# Side-chain replacements in a nanobody designed against CheW

The site addressed on chemotaxis protein CheW from Angelakisella massiliensis poses a mixed chemical problem. Its strands expose nonpolar side chains, while the adjoining loops present hydroxyl, charged and backbone groups. A binder must cover the former without leaving the latter buried and unpaired.

Target sequence: MEEHYLVEAEEGALTVPSELEDAERKEKYLLFTSNQLLFGVQVKYTLEIINGYSFTTLPLVPSYIRGIINLRGQIIPIIDVRSMLGGEKTENDCIVTLNIEDNILGLLVDSVERIIELDPSTILPSPSKTLNGLVSGMCSLSDEQTMLLLDCAQLLRQP

Starting nanobody (VHH) sequence: QVQLVESGGGLVQAGGSLRLSCAASGSISSIFVMGWYRQAPGKQREVVATSLSGDSTIYADSVKGRFTISRDNDKNTVDLQMNNLKPEDTADYYCRAILEGDDGELGEYWGQGTQVTVSS

Structure prediction before any mutation:
């Protein structure tokens, strides 16, 4: 009679779902380049990659706002990632659209590369003192590139 | 403007040692990454060693145990101590950095390179 040996009272106590959940907590990141740097954003914020749109320039906005586009009837602000990070303006039309806390915006980037999976615990904290937390971390990838993590929530908090 | 300048290359006998140094100059606020790459004639550029912030370092398998990278954030330098050198270590060695300037510009920078030749 081995029902005692099933330790049913201990099965609930011996269940360690947090360890299994932690081992499976890989997250997906969309990689893109801007100004020869490799950036990552969590895929959960990404909607689509688009190109070929004409920008409508806006007066009296910060210089990193490239303008707006009309995406299927919705007006979407476009952030130039190079300009946001202190560089010169981006000269192409590759846009990654994001949904962040129910706000839709686009990142104008140099190129989109690929999607990867990472354990977030491998991401090192950013040493930045001047970027308002926009670049929140960095990670060495298996192909020996360094990914710089953009904090999508901080995109909404830029002046 | 930010500039990277390498020094310490030269000719050395197999089994010998060299120390490369790279200094980053200009108005620098923070350094994300400094490291060394190399390119042998007819080959693609490859990573040798990388120093990330927080004392994280990464080495190519071919140099582990022989090369040591060290970074000095006060001087904005990265050095590569190369011991037990082999003829296959012969290459142009390049310093690379990802850093933020005082004006908030985040960028990638490369030095002009320094030649290392290891004779048998």
């Amino acid at each position: 009679m081995e029902e005692h040996y099933l330790v049913e009272a201990e099965e609930g106590a011996l269940t360690v779902p947090s360890e299994l959940e932690d081992a499976e907590r890989k997250e997906k990141y969309l990689l893109f380049t801007s100004n020869q740097l490799l950036f990552g954003v969590q895929v959960k914020y990404t909607l689509e990659i688009i190109n070929g749109y004409s920008f409508t320039t806006l007066p009296l906005v910060p210089s990193y706002i490239r303008g707006i586009i009309n995406l299927r009837g919705q007006i979407i602000p476009i952030i130039d990632v190079r300009s946001m990070l202190g560089g010169e303006k981006t000269e192409n039309d590759c846009i990654v659209t994001l949904n962040i806390e129910d706000n839709i915006l686009g990142l104008l980037v140099d190129s989109v590369e690929r999607i990867i999976e990472l354990d977030p615990s491998t991401i090192l904290p950013s040493p930045s003192k001047t970027l308002n937390g926009l670049v929140s971390g960095m990670c060495s990838l298996s192909d020996e590139q360094t990914m710089l993590l953009l904090d999508c929530a901080q995109l909404l908090r830029q002046p | 403007q930010v500039q990277l300048v390498e020094s310490g290359g030269g000719l050395v006998q197999a089994g010998g040692s060299l120390r490369l140094s790279c200094a980053a100059s200009g108005s620098i606020s923070s350094i994300f990454v400094m490291g060394w790459y190399r390119q042998a004639p007819g080959k693609q550029r490859e990573v040798v060693a990388t120093s990330l912030s927080g004392d994280s370092t990464i080495y190519a398998d071919s140099v582990k145990g022989r090369f040591t990278i060290s970074r000095d954030n006060d001087k904005n330098t990265v050095d590569l101590q190369m011991n037990n050198l082999k003829p296959e270590d012969t290459a142009d060695y390049y310093c690379r950095a990802i850093l933020e300037g005082d004006d908030g510009e985040l960028g990638e920078y490369w030095g002009q390179g320094t030649q290392v030749t290891v004779s048998s």

All structures and outcomes described here were computed, not measured. Numbering is sequential along each chain and follows no antibody scheme. Every replacement was made in the binder, and each variant was compared with its parent sequence, the best design up to that point.

## CDR3 and the neighboring loops

The first variant carried E100Q/L106N in CDR3. E100 had hydrogen-bonded to target S128 and T130, while L106 had rested against target L37, F39 and L85 and formed a backbone hydrogen bond with L85. Applied to this binder, the pair was predicted to be highly detrimental to binding. No reliable complex emerged. Placing a polar amide in a nonpolar patch was a plausible cause, although the loss of the carboxylate may also have mattered.

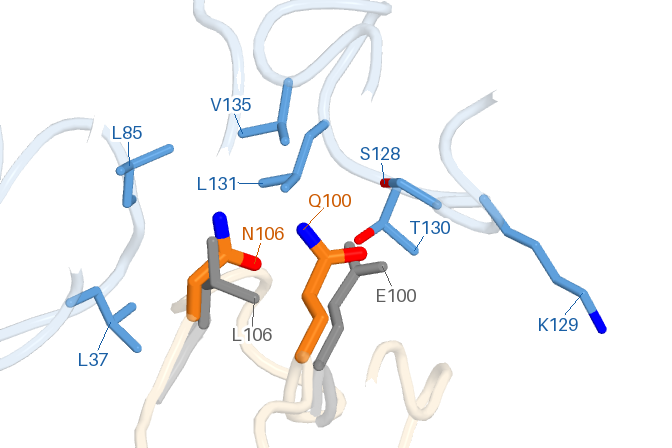
L106N and E100Q overlaid on the parent pose near target L37, L85, S128 and T130, with old side chains gray, new ones orange and target residues blue. Throughout, dashed lines are the polar contacts of just the one model drawn; some don't hold up in repeat predictions, and the text doesn't count them.

I98L altered a CDR3 residue that lay against target L37. Carrying it, the binder formed a much weaker predicted interaction than the parent sequence and could not be placed with confidence. Because the two side chains are isomers, the position appeared sensitive to shape, perhaps to β-branching.

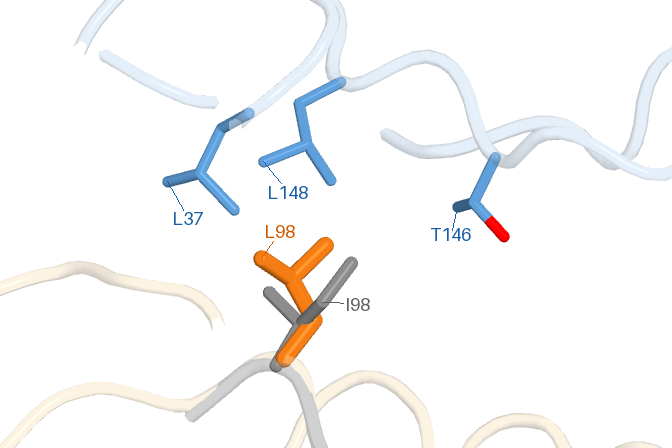
I98L overlaid on the parent pose, with target L37, T146 and L148.

L52H/E108L replaced a CDR2 leucine in contact with target L124 and M138 and a CDR3 glutamate that grazed target Q36 and L37. The computed effect on binding was strongly unfavorable, and the binding mode was unresolved. A polar imidazole may have suited the leucine's nonpolar neighbors poorly, but its effect was not isolated.

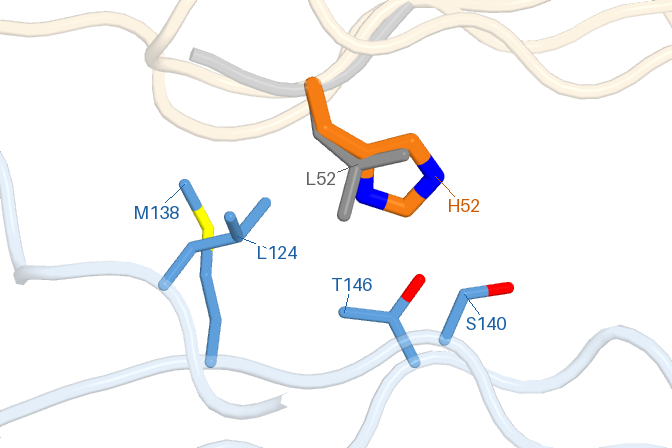
L52H overlaid on the parent pose, with target L124, M138, S140 and T146.

S30A/E108V changed the same glutamate together with a CDR1 serine resting on target P127. Binding was expected to increase, and this variant became the parent sequence. A30 kept the proline contact, and V108 settled against target Q36 and L37. Binder L52 also reached target S140, and binder E100 gained a hydrogen bond to the backbone of target K129. Both new side chains plausibly offered better nonpolar packing, so neither could be credited alone.

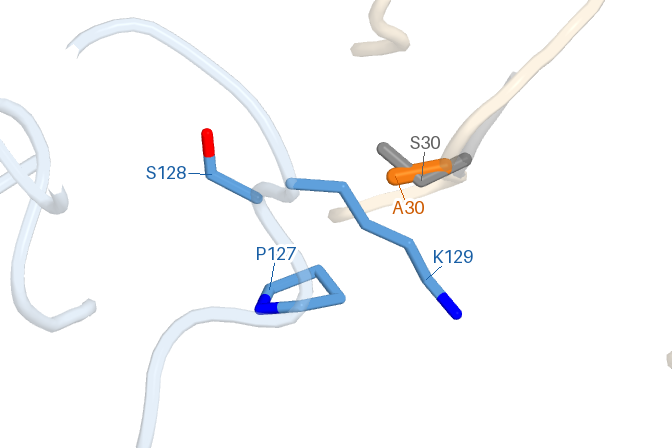
S30A beside target P127, S128 and K129.

## The rim and the strand face

In S29W/R96N, the CDR1 serine had only brushed target K129, and the CDR3 arginine had made no persistent target contact. The pair was predicted to be very detrimental, and no dependable pose was found. Direct contacts did not explain the loss.

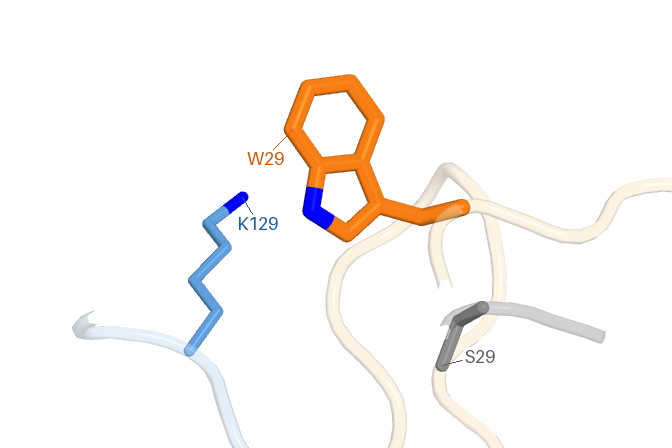
S29W beside target K129.

E100Y/E105L removed two CDR3 carboxylates. E100 had hydrogen-bonded to target S128, T130 and the K129 backbone, and E105 had lain against target G86. The modelled interaction was far weaker than that of the parent sequence. In a shifted pose, Y100 touched target T130 without hydrogen bonding, L105 stayed on target G86, and binder A30 and F32 lost contacts. Tyrosine probably could not reproduce the compact polar network of the glutamate.

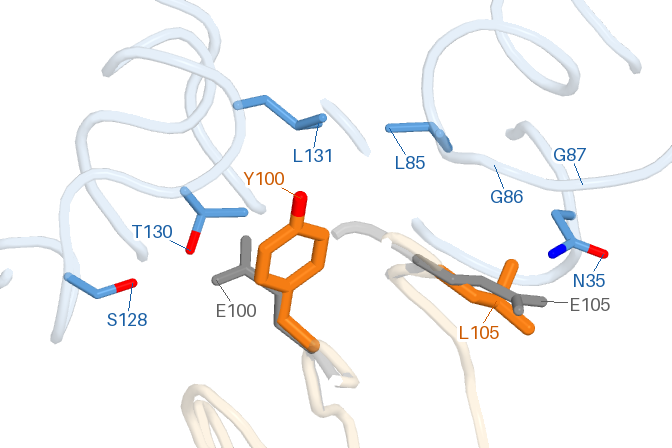
E100Y and E105L with target L85, G86, S128, T130 and L131.

I58L/I98V exchanged isoleucines that contacted target S140 and L37, respectively. The predicted effect was strongly unfavorable. L58 retained only a marginal contact, V98 still met target L37, and binder F32 lost target L148, although binder L52 gained target T146. Either replacement may have loosened the fit, but these modest changes accounted poorly for so large a loss.

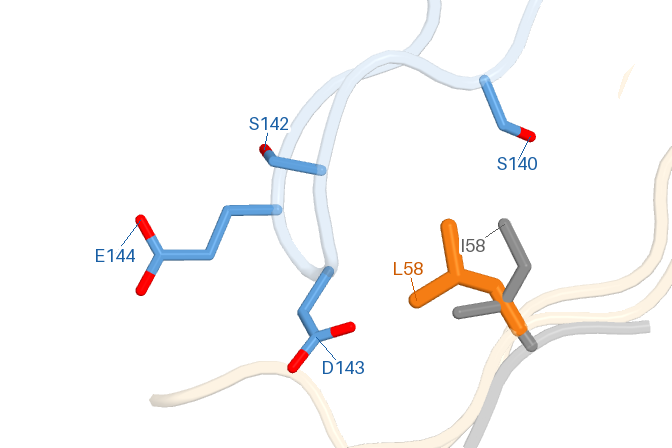
I58L with target S140, S142, D143 and E144.

L52T shortened the side chain that covered target L124 and S140. Binding was expected to decrease sharply, and the complex was no longer well defined. Threonine presumably lacked the reach and nonpolar surface needed on these strands.

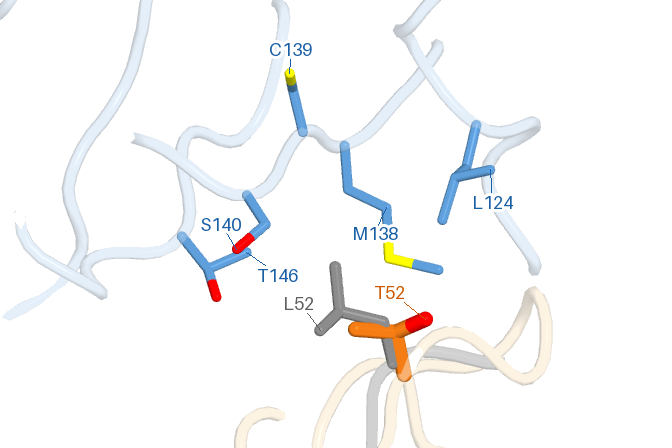
L52T overlaid on the parent pose, with target L124, M138, S140 and T146.

V33Q/G107W enlarged a CDR1 valine seated on target T146 and a CDR3 glycine at the edge of target L37. Together they were predicted to be highly detrimental, leaving no credible pose. Either larger side chain may have crowded the interface, and the loop may have needed the flexibility of glycine.

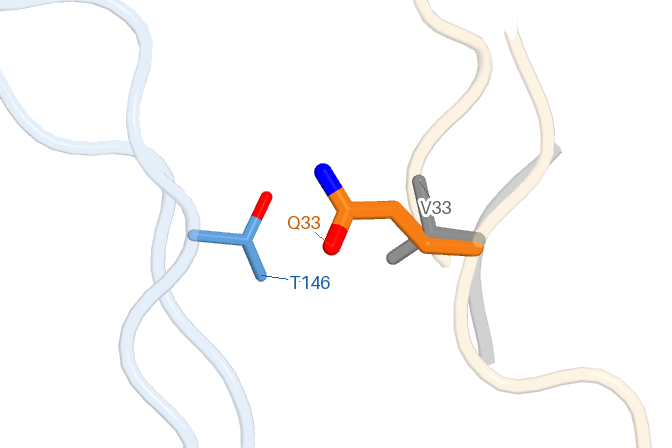
V33Q overlaid on the parent pose, with target T146.

## CDR1 and the CDR3 edge

A30H/E105M altered the contacts with target P127 and G86, respectively. Carrying both, the binder had a much weaker computed interaction than the parent sequence. Its placement was uncertain, so no new contacts were available to explain the loss or to assign it to one replacement.

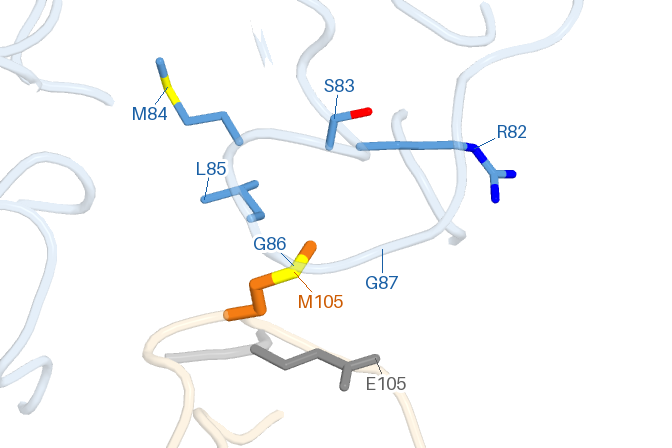
E105M overlaid on the parent pose, with target R82 through G87.

A30F/F32M changed two CDR1 residues that shared target P127, with F32 also contacting target S128, V135, M138 and L148. The modelled effect was strongly unfavorable, and no reliable arrangement emerged. Flexible methionine may have substituted poorly for the broad, rigid ring, and phenylalanine may have been too large for position 30.

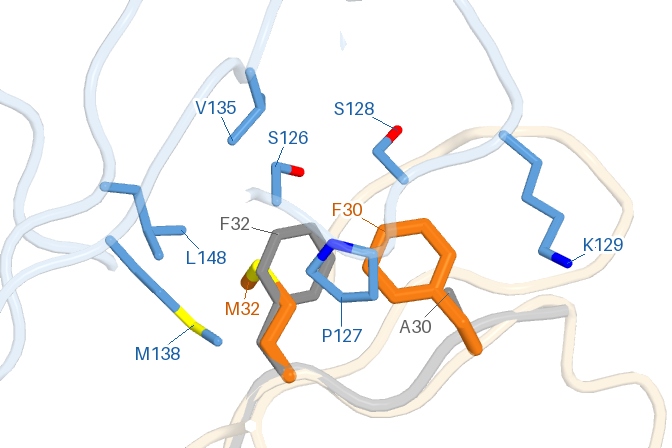
F32M and A30F overlaid on the parent pose, with target P127, S128, V135, M138 and L148.

E105T alone replaced the glutamate lying against target G86. Binding was expected to increase, and the replacement was carried forward. T105 kept that contact and hydrogen-bonded to the G86 backbone. Binder L52 gained target C139, while binder E100 lost its bond to target K129. A short, uncharged side chain probably fitted more comfortably against this exposed backbone than a carboxylate did.

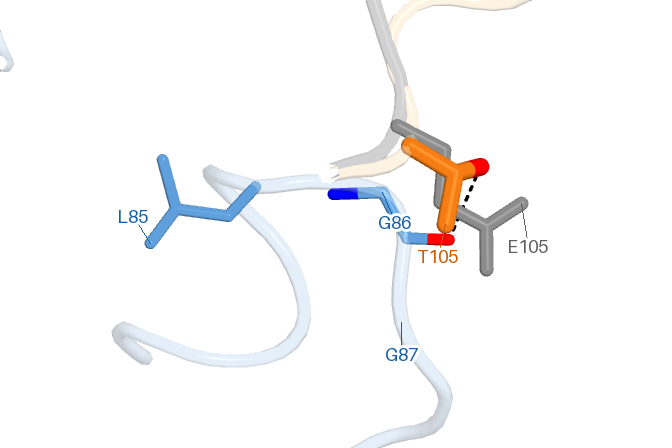
E105T with target L85, G86 and G87.

T105Y/V108I enlarged the new threonine on target G86 and the valine on target Q36 and L37. The pair was predicted to be very detrimental. The binder adopted a different pose, with Y105 on target R157 and I108 on target P77, N103 and L156, suggesting that the original arrangement did not accommodate the added bulk.

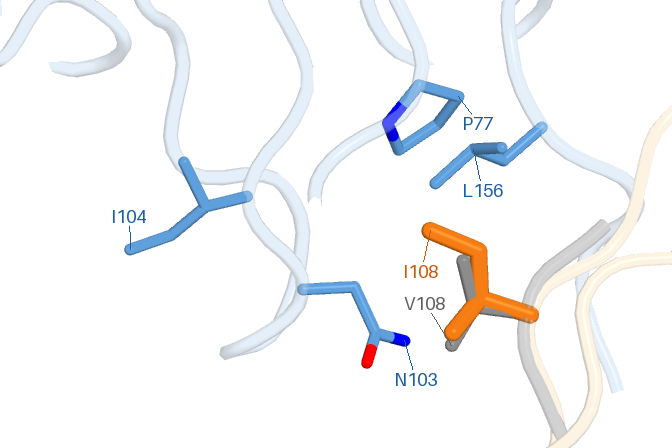
V108I with target P77, N103, I104 and L156, the parent binder overlaid on the new pose.

## CDR2 and the CDR3 tip

I58R introduced a charge where isoleucine had touched target S140. The predicted interaction roughly matched that of the parent sequence, which was retained. R58 hydrogen-bonded to target S140, contacted S142 and formed a salt bridge with D143. The cost of desolvating and ordering arginine may have offset these gains.

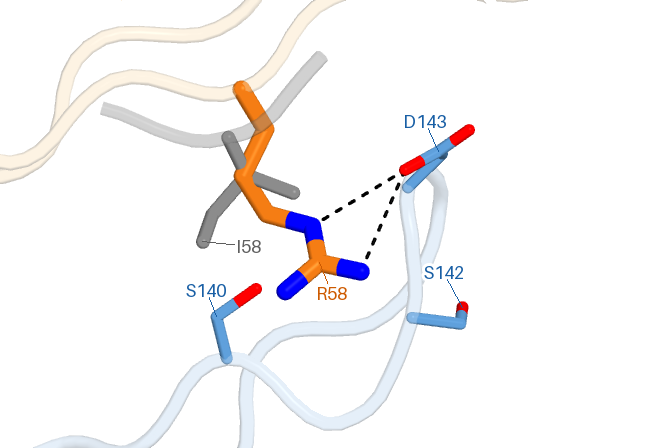
I58R with target S140, S142 and D143.

A30L/L106Y enlarged the alanine on target P127 and the leucine nestled among target L37, F39 and L85. The computed effect was strongly unfavorable, with no trustworthy pose. Tyrosine may have been too large or polar for that patch, although L30 could also have interfered.

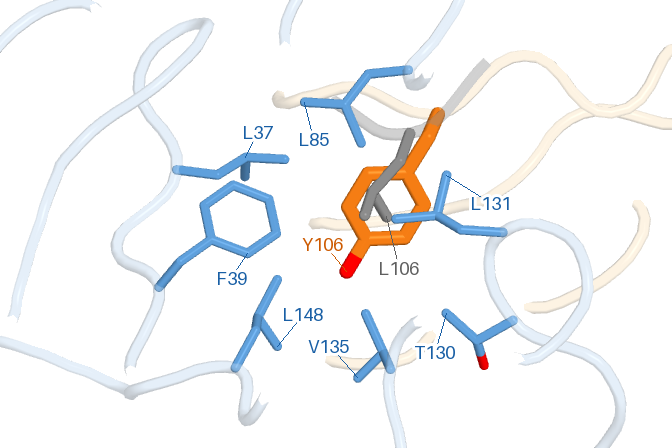
L106Y with target L37, F39, L85 and L131.

I58H/G101T replaced the isoleucine on target S140 and a CDR3 glycine with no consistent target contact. Binding was expected to increase, and both replacements entered the parent sequence. H58 only skimmed target S140 and D143, as T101 did target T130. However, binder E100 regained its bond to the target K129 backbone, and framework V47 reached target D143. The benefit may therefore have been indirect, perhaps through a more constrained CDR3.

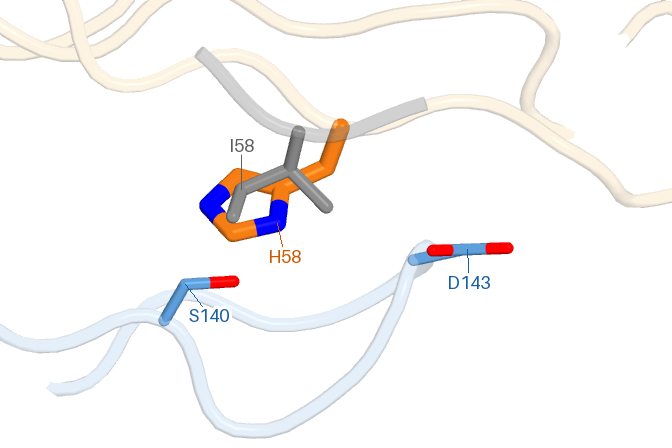
I58H with target S140 and D143.

G104Q added a side chain to a CDR3 glycine that lightly touched target L85, G86, T130 and L131. The replacement was predicted to be detrimental. Q104 lay against target T130 and binder T105 hydrogen-bonded to the target G86 backbone, but binder E100 lost its bonds to the backbone of target K129 and T130. The added packing apparently came at the expense of that polar network.

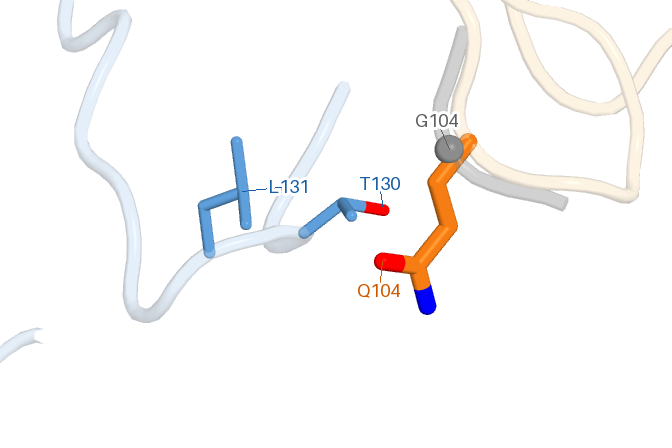
G104Q with target T130 and L131.

S53N/T105V changed a CDR2 serine loosely adjoining target L124, P127 and M138, and the threonine on target G86. The modelled interaction was about level with that of the parent sequence, and neither replacement was kept. N53 contacted target M138 and V105 remained on target G86, while binder V47 lost target D143. Unless opposing effects cancelled, compact shape mattered more than the hydroxyl at position 105.

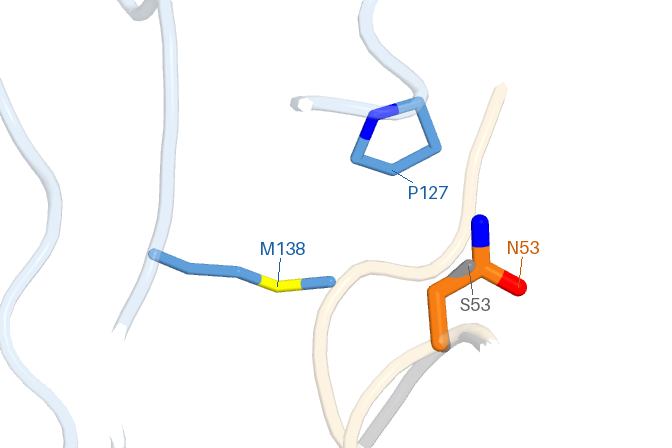
S53N with target P127 and M138.

## The assembled interface

The best design carried S30A/I58H/G101T/E105T/E108V. Its interface was modelled with confidence, and its predicted binding was far better than that of the starting nanobody.

Final sequence: QVQLVESGGGLVQAGGSLRLSCAASGSISAIFVMGWYRQAPGKQREVVATSLSGDSTHYADSVKGRFTISRDNDKNTVDLQMNNLKPEDTADYYCRAILETDDGTLGVYWGQGTQVTVSS

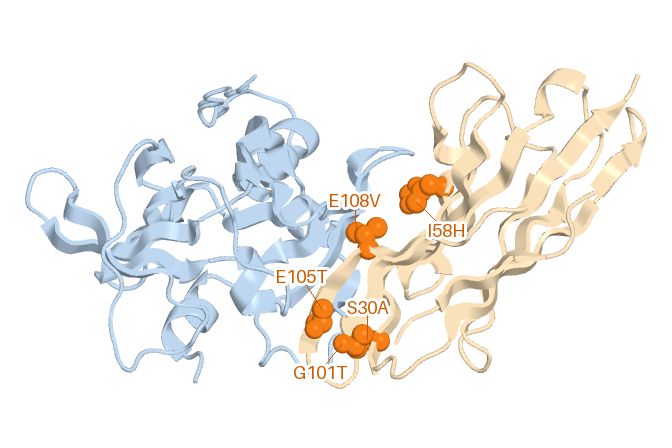
The final complex, with the target pale blue, the binder pale orange and side chains that differ from the start shown as orange spheres.

The predictions favored a closely fitted nonpolar core. It comprised an aromatic binder F32 against target P127, V135 and M138, leucine at 52 on target L124 and M138, and leucine at 106 among target L37, F39 and L85. The β-branched binder residues V33 and I98 met target T146 and L37, respectively. Single replacements supported these preferences at positions 52 and 98, whereas the rest were inferred from paired changes.

Around this core, the predictions favored glutamate at 100 for hydrogen bonding to the target S128–T130 loop, and compact, uncharged residues at 30, 105 and 108. Position 58 accepted polar side chains, although a salt bridge there brought no net predicted gain. The changes to avoid, according to these models, were polar or reshaped core residues, bulky groups at the compact rim positions, and added contacts that disturbed the hydrogen bonds of binder E100.